# Designing an antibody Fv against a Methanocella 2Fe-2S Rieske-type ferredoxin

Target ferredoxin: MVYTKVAKTADIQPGTIKGFVIDGKKIAVANVDGQFFSIEDSCPHQKQPLSQGMMMGNVVMCLYHGYRVDLTTGESLNTANERVKTYPAKVEGDDILIDV

Starting Fv, numbered sequentially along each chain: VH: QVQLLESGGKLVKPGGSLRLSCAASGFTLDVFAMIWIRQAPGKGLEWISYILILSGYTIYADSLMGRFTISRDNAKNSLYLQMNSLRTEDTAVYYCAREGFSRIGNQKYLTGLDHWGQGTLVTVSS VL: DIVMTQSPLSLPVTPGEPASISCRSSQSFRVSKDEYLLEWYLQKPGQSPQLLIYLNSKRASGVPDRFSGSGSGTDFTLKISRVEAEDAGVYYCMQSYSYPYTFGGGTKVEIK

Predicted starting complex, target first:
Amino acid sequence: MVYTKVAKTADIQPGTIKGFVIDGKKIAVANVDGQFFSIEDSCPHQKQPLSQGMMMGNVVMCLYHGYRVDLTTGESLNTANERVKTYPAKVEGDDILIDV
Amino acid sequence: QVQLLESGGKLVKPGGSLRLSCAASGFTLDVFAMIWIRQAPGKGLEWISYILILSGYTIYADSLMGRFTISRDNAKNSLYLQMNSLRTEDTAVYYCAREGFSRIGNQKYLTGLDHWGQGTLVTVSS
Amino acid sequence: DIVMTQSPLSLPVTPGEPASISCRSSQSFRVSKDEYLLEWYLQKPGQSPQLLIYLNSKRASGVPDRFSGSGSGTDFTLKISRVEAEDAGVYYCMQSYSYPYTFGGGTKVEIK
Repeated sequence: MVYTKVAKTADIQPGTIKGFVIDGKKIAVANVDGQFFSIEDSCPHQKQPLSQGMMMGNVVMCLYHGYRVDLTTGESLNTANERVKTYPAKVEGDDILIDV
Repeated sequence: QVQLLESGGKLVKPGGSLRLSCAASGFTLDVFAMIWIRQAPGKGLEWISYILILSGYTIYADSLMGRFTISRDNAKNSLYLQMNSLRTEDTAVYYCAREGFSRIGNQKYLTGLDHWGQGTLVTVSS
Repeated sequence: DIVMTQSPLSLPVTPGEPASISCRSSQSFRVSKDEYLLEWYLQKPGQSPQLLIYLNSKRASGVPDRFSGSGSGTDFTLKISRVEAEDAGVYYCMQSYSYPYTFGGGTKVEIK
């Protein structure tokens, strides 16, 4: 397991989500009430960035197909067997670290 | 001021077709998700269909079995519901509604069905 | 589909008294510590529904502060601290968590 610094906690305000490219992977990092979660930044339908979707607490909705993802688990709310890959995230000091 | 006005409801025979319209004013229709909801006489509310912001992707209640089609015409700022193979159980008042959103920083989030039309009555009877 | 169950079916209320309406769901809509994708609507006699509460606890624009929403897990409550005559109508809860959106069966509030 190798954690990579992605951003400072101040760079991602509560209730917001940002896209990053880390080791060639598209990753979205969300701040949910002061906790940070990271997921694959690709909607399964046409690979649109989830980081540009609508955030509703710990849920993000893709604006292309209405695909709704629980940011804490990667689970789809609309399709029982679909998941988006998640990456472990932690905070050390004011640094956000992701295990890609 | 935001307004939604449905039209096109009338009496039709079972198996027939009907197109409902929803004229929007006071906002640009394609920047909001739009919804059709119906209410059978003396009954509760039933969500029918959804058209997403921008993309226009459509979602339907499974109970409609592909008989209804939601669409929009951005040039006319209007929402439509094409209803085919109508059945007596489709008798209802049909509402169009707008799904609201709010901003926190650069993010948007959904805030419920903040505006509804007055409804248009569809009666399906022999 | 997520099932929404409201109680009571009918609620006669004396003006000035509190009212409480329950909504129970077949699954949770939790999207944060205290937020749920649950809404309350009022349909006054002869009118379209109007939004009262979204995210379980947030009042829509123009809604008086006598209306409040609360709840957790699968149990939600709309409270009216002091019922007024204009509050008569049918109240519906709705989940906007997953498609299809589903409504509770309604609670008719009548002024005695």

All structures and outcomes here are computed predictions, untested by experiment.

## Round 1: heavy-chain L52E and L110M

Do these replacements disrupt the binder's association with the target?

Prediction: Yes, association is severely disrupted.

In the starting design, which remains the baseline, heavy-chain L52 (CDR-H2) rests against target L63, H65 and G66, and heavy-chain L110 (CDR-H3) against target M54, M56 and M61. Burying a charge at position 52 may be costly, but the variant cannot be placed reliably.

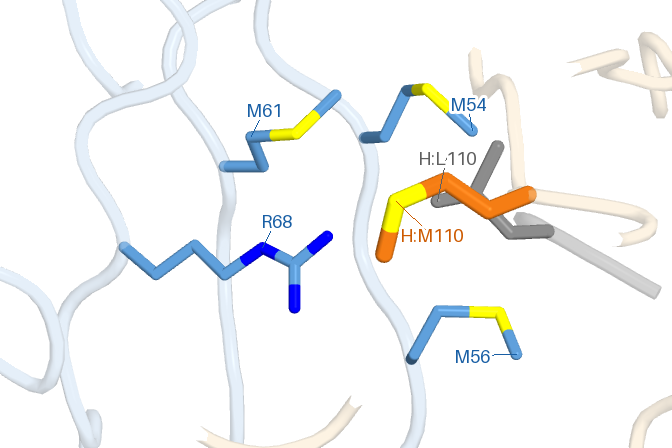
Heavy-chain L110M, with the old side chain gray, the new one orange, and target M54, M56, M61 and R68 blue. Dashes in these pictures mark polar contacts in a single prediction; some don't hold up in repeat predictions, and the text doesn't count them.

## Round 2: heavy-chain Q107P and light-chain V31A

Does this variant gain or lose affinity compared with the baseline?

Prediction: It loses affinity.

Heavy-chain Q107 (CDR-H3) touches target T16 and hydrogen-bonds to the I17 backbone, while light-chain V31 (CDR-L1) covers target M56, G57 and V59. The new pose is uncertain, but proline lacks glutamine's amide and alanine offers less nonpolar surface, so either could be responsible.

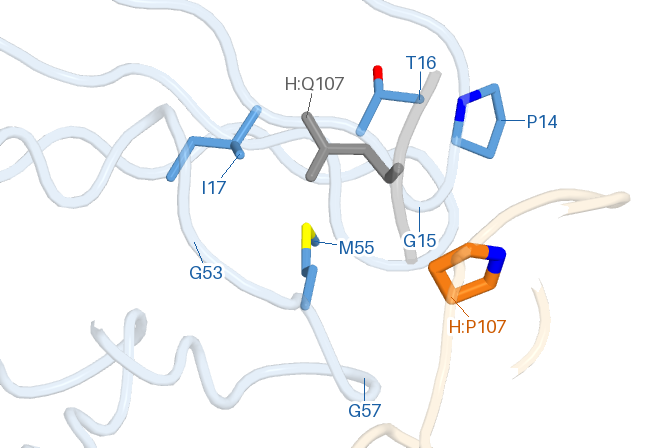
Heavy-chain Q107P, overlaid on the earlier pose, near target G15, T16 and I17.

## Round 3: heavy-chain F32L and Y109W

Do these replacements strengthen binding?

Prediction: Yes, they strengthen it greatly, and both enter the baseline.

Heavy-chain L32 (CDR-H1) reaches target M61, whereas phenylalanine had no steady contact. Heavy-chain position 109 (CDR-H3) shifts from target M55 and M56 to M56 and G57. Nearby, heavy-chain N106 gains a hydrogen bond to the target P14 backbone, though CDR-H2 loses some contacts. A better-seated CDR-H3 may explain the gain, but neither replacement is tested alone.

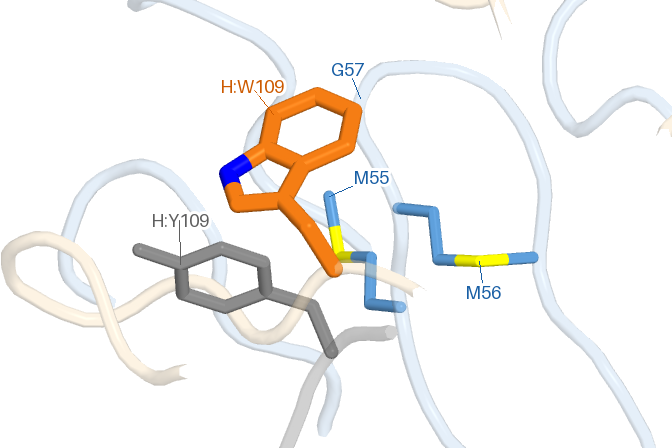
Heavy-chain Y109W beside target M55, M56 and G57.

## Round 4: heavy-chain S55P and N106E

Does this variant bind less or more avidly than the baseline?

Prediction: Far less avidly.

Heavy-chain S55 (CDR-H2) and N106 (CDR-H3) hydrogen-bond to the target backbone at Y64 and P14, respectively. No dependable pose emerges for the variant. Neither new side chain normally donates a hydrogen bond, so both links are probably lost.

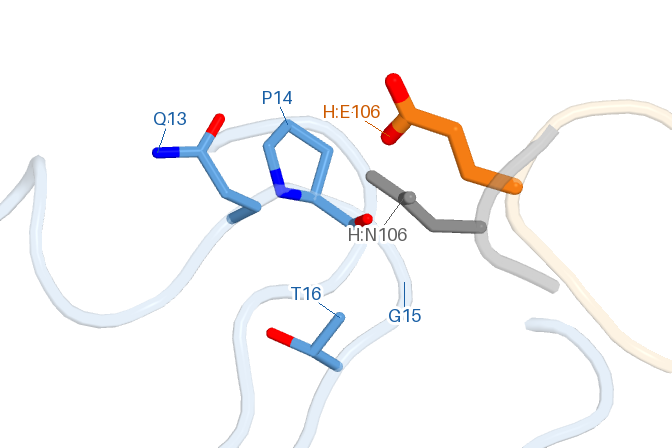
Heavy-chain N106E beside target Q13, P14, G15 and T16.

## Round 5: heavy-chain L52V and W109F

Does this variant show enhanced affinity over the baseline?

Prediction: No, it is greatly diminished.

Heavy-chain V52 keeps leucine's contact with target H65. Heavy-chain F109, however, only grazes target M54 and M56, suggesting that the smaller ring cannot fill tryptophan's place. Light-chain Y99 also loses its hydrogen bond to target R68.

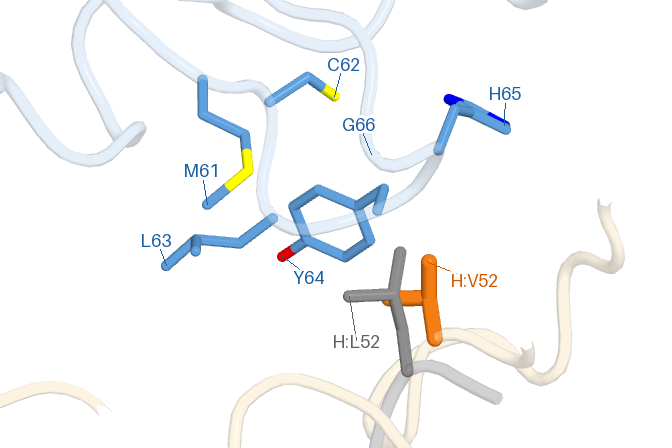
Heavy-chain L52V near target L63, Y64, H65 and G66.

## Round 6: heavy-chain R103K and light-chain S98V

Do these replacements improve or worsen binding?

Prediction: They improve it, and both are carried forward.

Light-chain position 98 (CDR-L3) trades a hydrogen bond to the target L77 backbone for packing against L77 and N78. The light-chain Y99 backbone gains a hydrogen bond to target N78. Heavy-chain position 103 (CDR-H3) makes no steady contact before or after, so the visible changes lie in CDR-L3, although the two effects are not separated.

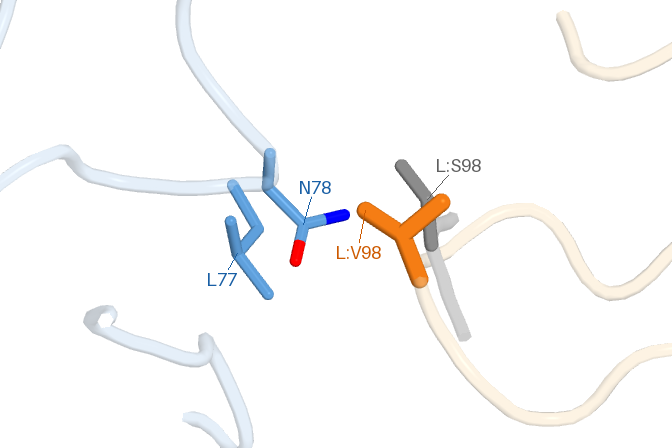
Light-chain S98V beside target L77 and N78.

## Round 7: heavy-chain W109R and light-chain Y99W

Does this pair disrupt association with the target?

Prediction: Yes, association is disrupted.

Heavy-chain R109 merely brushes target M55, M56 and G57, a surface that probably suits an aromatic ring better than a charge. Light-chain W99 (CDR-L3) lies against target R68 and N78 but gives up tyrosine's hydrogen bond to R68 and its packing with G66 and Y67.

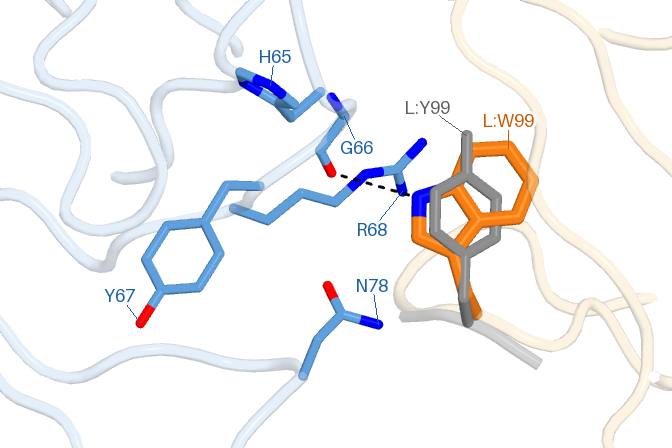
Light-chain Y99W near target G66, Y67, R68 and N78.

## Round 8: heavy-chain N106D and light-chain V98A

Is affinity gained or lost relative to the baseline?

Prediction: Much affinity is lost.

Heavy-chain D106 loses the hydrogen bond to the target P14 backbone, plausibly because aspartate has asparagine's shape without its donor group. Light-chain A98 scarcely reaches target L77 and N78, where valine packed, and the neighboring backbone bond to N78 disappears.

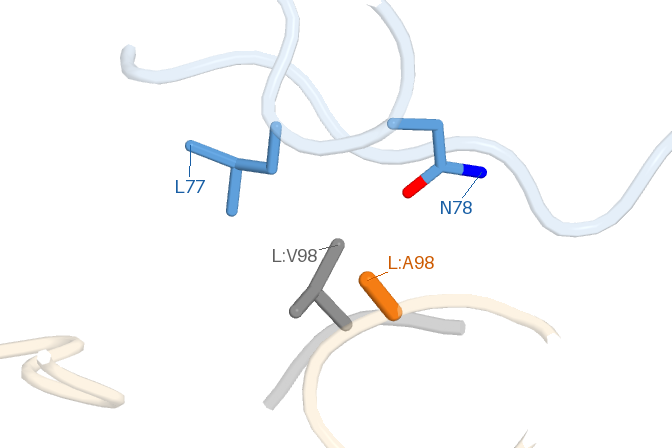
Light-chain V98A beside target L77 and N78.

## Round 9: heavy-chain F101L and W109L

Do these CDR-H3 replacements strengthen binding?

Prediction: No, binding gets much weaker.

Heavy-chain L101 meets target M54 more fully than phenylalanine did, but heavy-chain L109 lets go of target M56 and G57. Hydrogen bonds to target P14 and N78 also vanish. The local gain apparently cannot offset these losses.

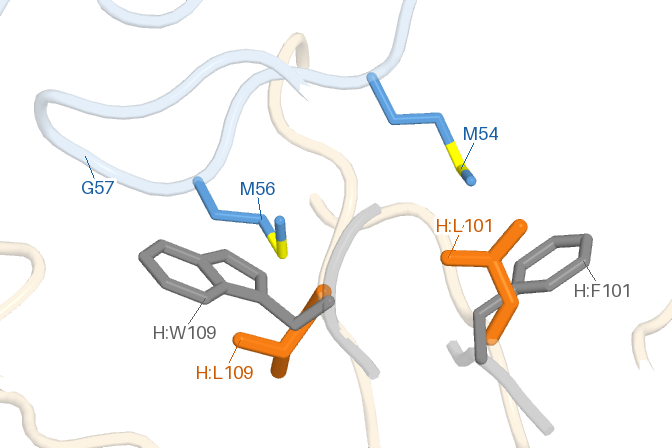
Heavy-chain W109L and F101L with target M54, M56 and G57.

## Round 10: light-chain S32Y and Y99F

Is the target bound less or more avidly than by the baseline?

Prediction: Much less avidly.

Light-chain S32 (CDR-L1) skims target G57 and N58, whereas tyrosine settles against target D33 and G57. Light-chain F99 keeps only target G66, losing Y67 and the hydrogen bonds to R68 and N78, which suggests that the missing hydroxyl matters. Light-chain L37 also parts from target M56.

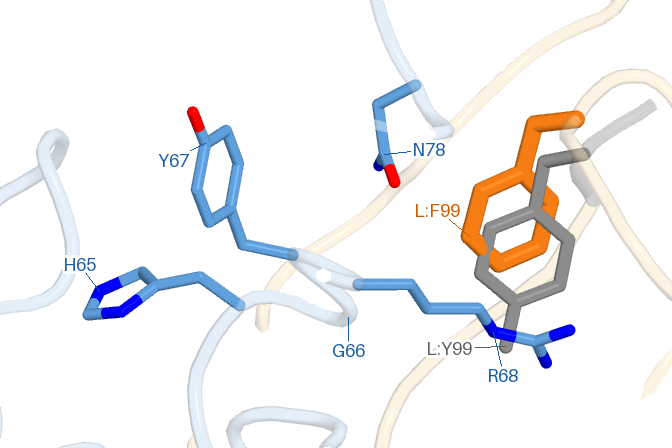
Light-chain Y99F near target G66, Y67, R68 and N78.

## Round 11: heavy-chain I59P and light-chain S32D

Is affinity enhanced over the baseline?

Prediction: No, it is diminished.

Light-chain D32 contacts target G57, while heavy-chain P59 (CDR-H2) loses isoleucine's faint touch on target H65 and Y67. Proline may reshape the loop: heavy-chain S55 releases target Y64, heavy-chain Y57 moves from target H65 to L63, and heavy-chain Y50 gains a bond to the target H65 backbone.

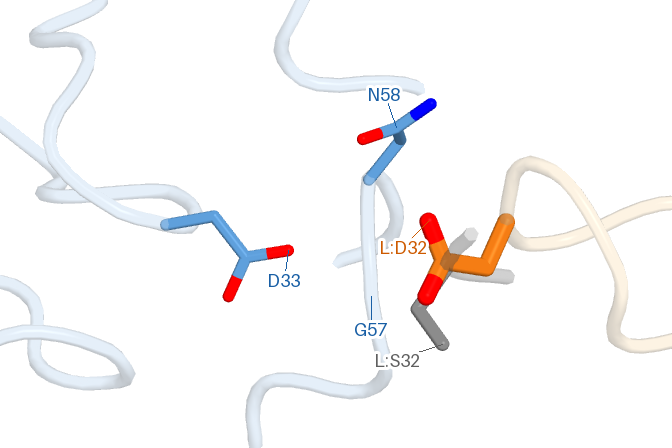
Light-chain S32D beside target D33, G57 and N58.

## Round 12: light-chain Y99S and Y101M

Does this pair improve or worsen binding?

Prediction: It worsens binding sharply.

Both CDR-L3 tyrosines hydrogen-bond to target R68. Serine is probably too short to reach it, and methionine has no hydroxyl. The variant's placement is too uncertain to confirm this.

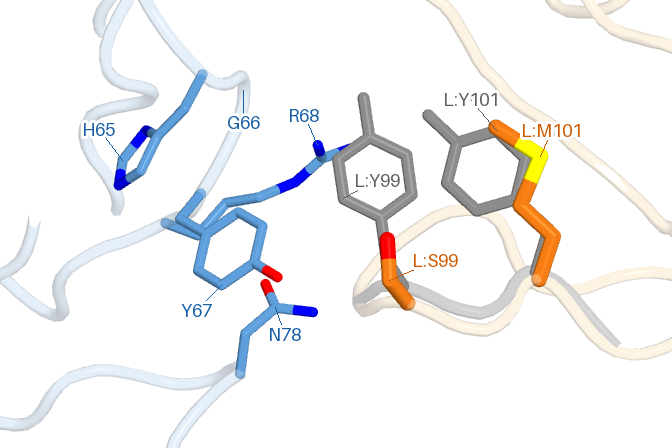
Light-chain Y99S and Y101M, overlaid on the earlier pose, near target G66, Y67, R68 and N78.

## Round 13: heavy-chain Q107G and K108Q

Do these CDR-H3 replacements disrupt association?

Prediction: Yes, association is strongly disrupted.

Heavy-chain G107 gives up glutamine's packing against target G15 and only grazes M55. Heavy-chain Q108 touches target M54, as lysine did, while light-chain Y99 loses its backbone bond to target N78. Glycine may loosen the loop, but the contacts do not fully explain so large a drop.

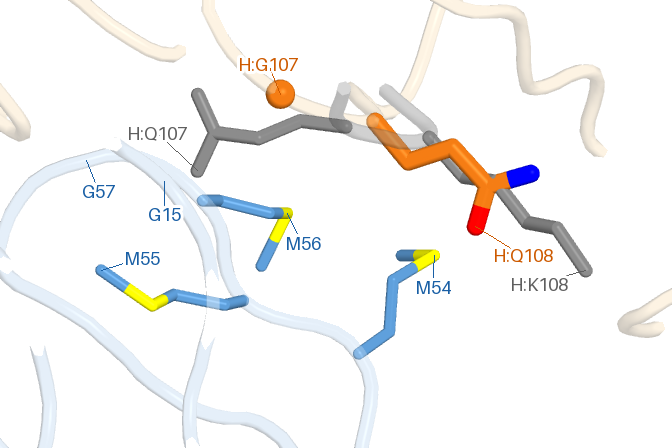
Heavy-chain Q107G and K108Q near target G15, M54 and M55.

## Round 14: heavy-chain L52E and S55D

Does this variant gain or lose affinity against the baseline?

Prediction: It loses a great deal.

Heavy-chain E52 swaps packing against target H65 for a hydrogen bond to its backbone and contact with Y64. Heavy-chain D55 still touches target Y64 but lacks serine's hydrogen bond. CDR-L3 also loses contacts with target G66, R68 and N78. Two neighboring acids are probably costly to bury here.

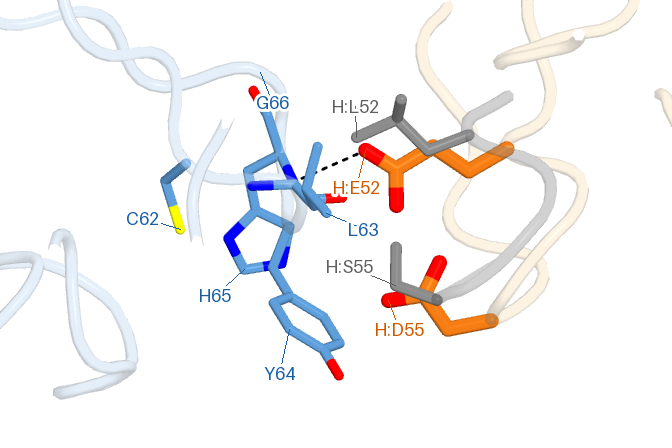
Heavy-chain L52E and S55D near target L63, Y64 and H65.

## Round 15: heavy-chain L113F and light-chain V31L

Does this pair strengthen binding?

Prediction: Yes, it strengthens binding and joins the baseline.

Light-chain L31 keeps valine's contact with target V59, while hydrogen bonding to target N58 passes to light-chain S32. Heavy-chain position 113 (CDR-H3) has no steady contact either way, yet heavy-chain L110 now reaches target M61. The benefit may come from subtle loop adjustments caused by either replacement.

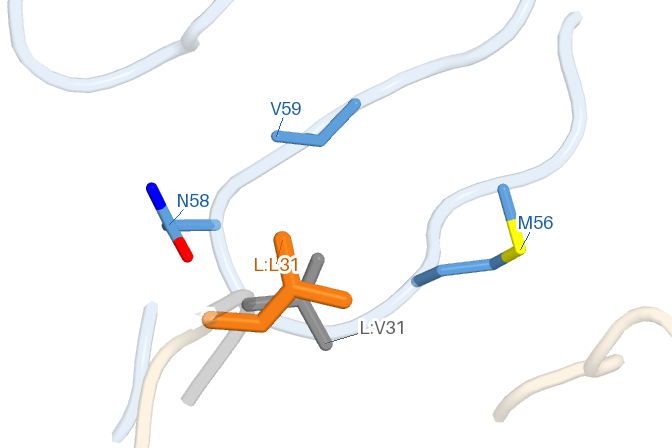
Light-chain V31L beside target M56, N58 and V59.

## Round 16: heavy-chain N106G and light-chain Y101R

Does this variant bind less or more avidly than the baseline?

Prediction: Far less avidly.

Heavy-chain G106 loses asparagine's contacts with target P14 and T16. Light-chain R101 puts a positive charge beside target R68, where tyrosine packed and hydrogen-bonded, so repulsion probably adds to the loss.

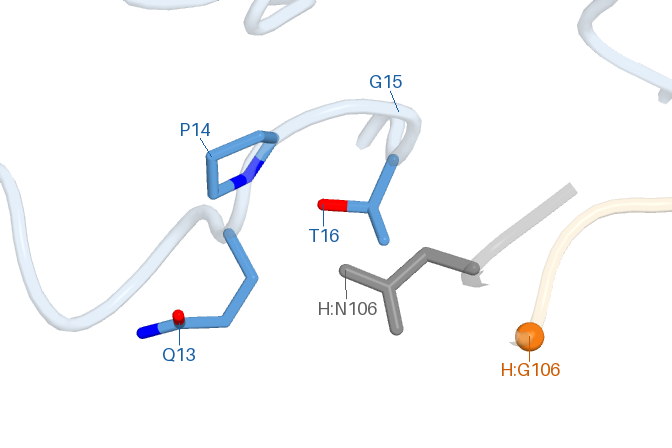
Heavy-chain N106G beside target Q13, P14, G15 and T16.

## Round 17: heavy-chain L32K and light-chain Y101T

Does this variant show enhanced affinity over the baseline?

Prediction: No, it is greatly diminished.

In the baseline, heavy-chain L32 rests on target M54 and light-chain Y101 holds target R68. Neither new residue makes steady contact, and light-chain Y99 also loses its bond to target R68. Lysine probably suits the methionine surface poorly, and threonine seems too short.

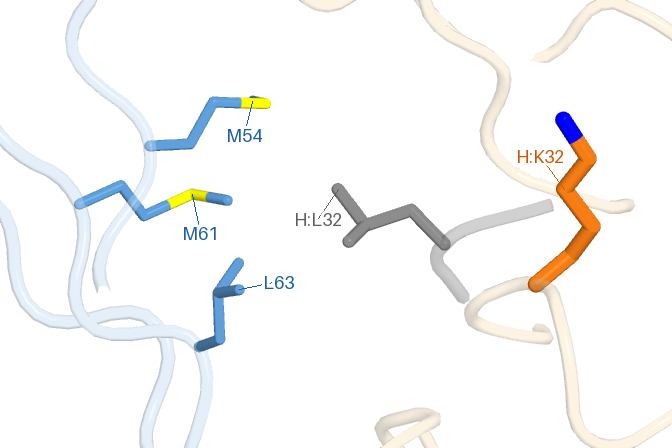
Heavy-chain L32K near target M54, M61 and L63.

## The resulting design

The best design is the round 15 variant, predicted to bind far better than the start. It carries heavy-chain F32L, R103K, Y109W and L113F, with light-chain V31L and S98V.

Final sequence: VH: QVQLLESGGKLVKPGGSLRLSCAASGFTLDVLAMIWIRQAPGKGLEWISYILILSGYTIYADSLMGRFTISRDNAKNSLYLQMNSLRTEDTAVYYCAREGFSKIGNQKWLTGFDHWGQGTLVTVSS VL: DIVMTQSPLSLPVTPGEPASISCRSSQSFRLSKDEYLLEWYLQKPGQSPQLLIYLNSKRASGVPDRFSGSGSGTDFTLKISRVEAEDAGVYYCMQSYVYPYTFGGGTKVEIK

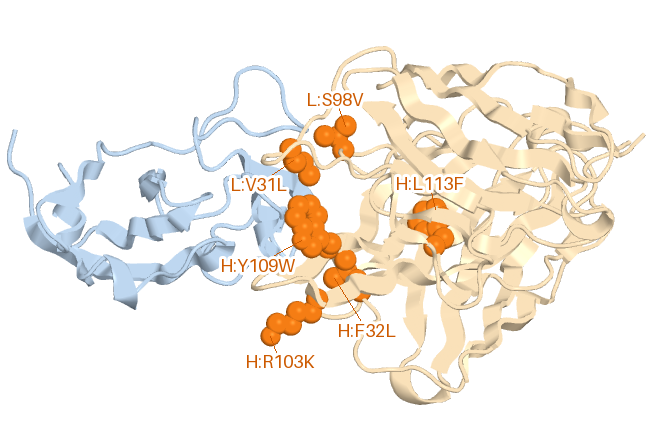
The final complex, with the target pale blue, the binder pale orange and side chains that differ from the start as orange spheres.

## What this target wants

Because replacements come in pairs, preferences at single positions are inferences. Over target M54, M56 and M61, the predictions favor nonpolar side chains: leucine at heavy-chain 32 and 110, and the broad tryptophan ring at 109. They also favor light-chain L31 against target V59 and light-chain V98 against target L77 and N78.

Around this packing, they favor well-placed hydrogen bonds. Light-chain Y99 and Y101 hold target R68, while neutral donors at heavy-chain S55, N106 and Q107 engage the target backbone.

They disfavor acids at heavy-chain 52, 55 and 106, and positive charges at heavy-chain 32 and 109 or light-chain 101. Variants also fare worse when they put proline or glycine at the heavy-chain loop positions tried, or shrink the side chains at heavy-chain 109 and light-chain 31, 98, 99 and 101.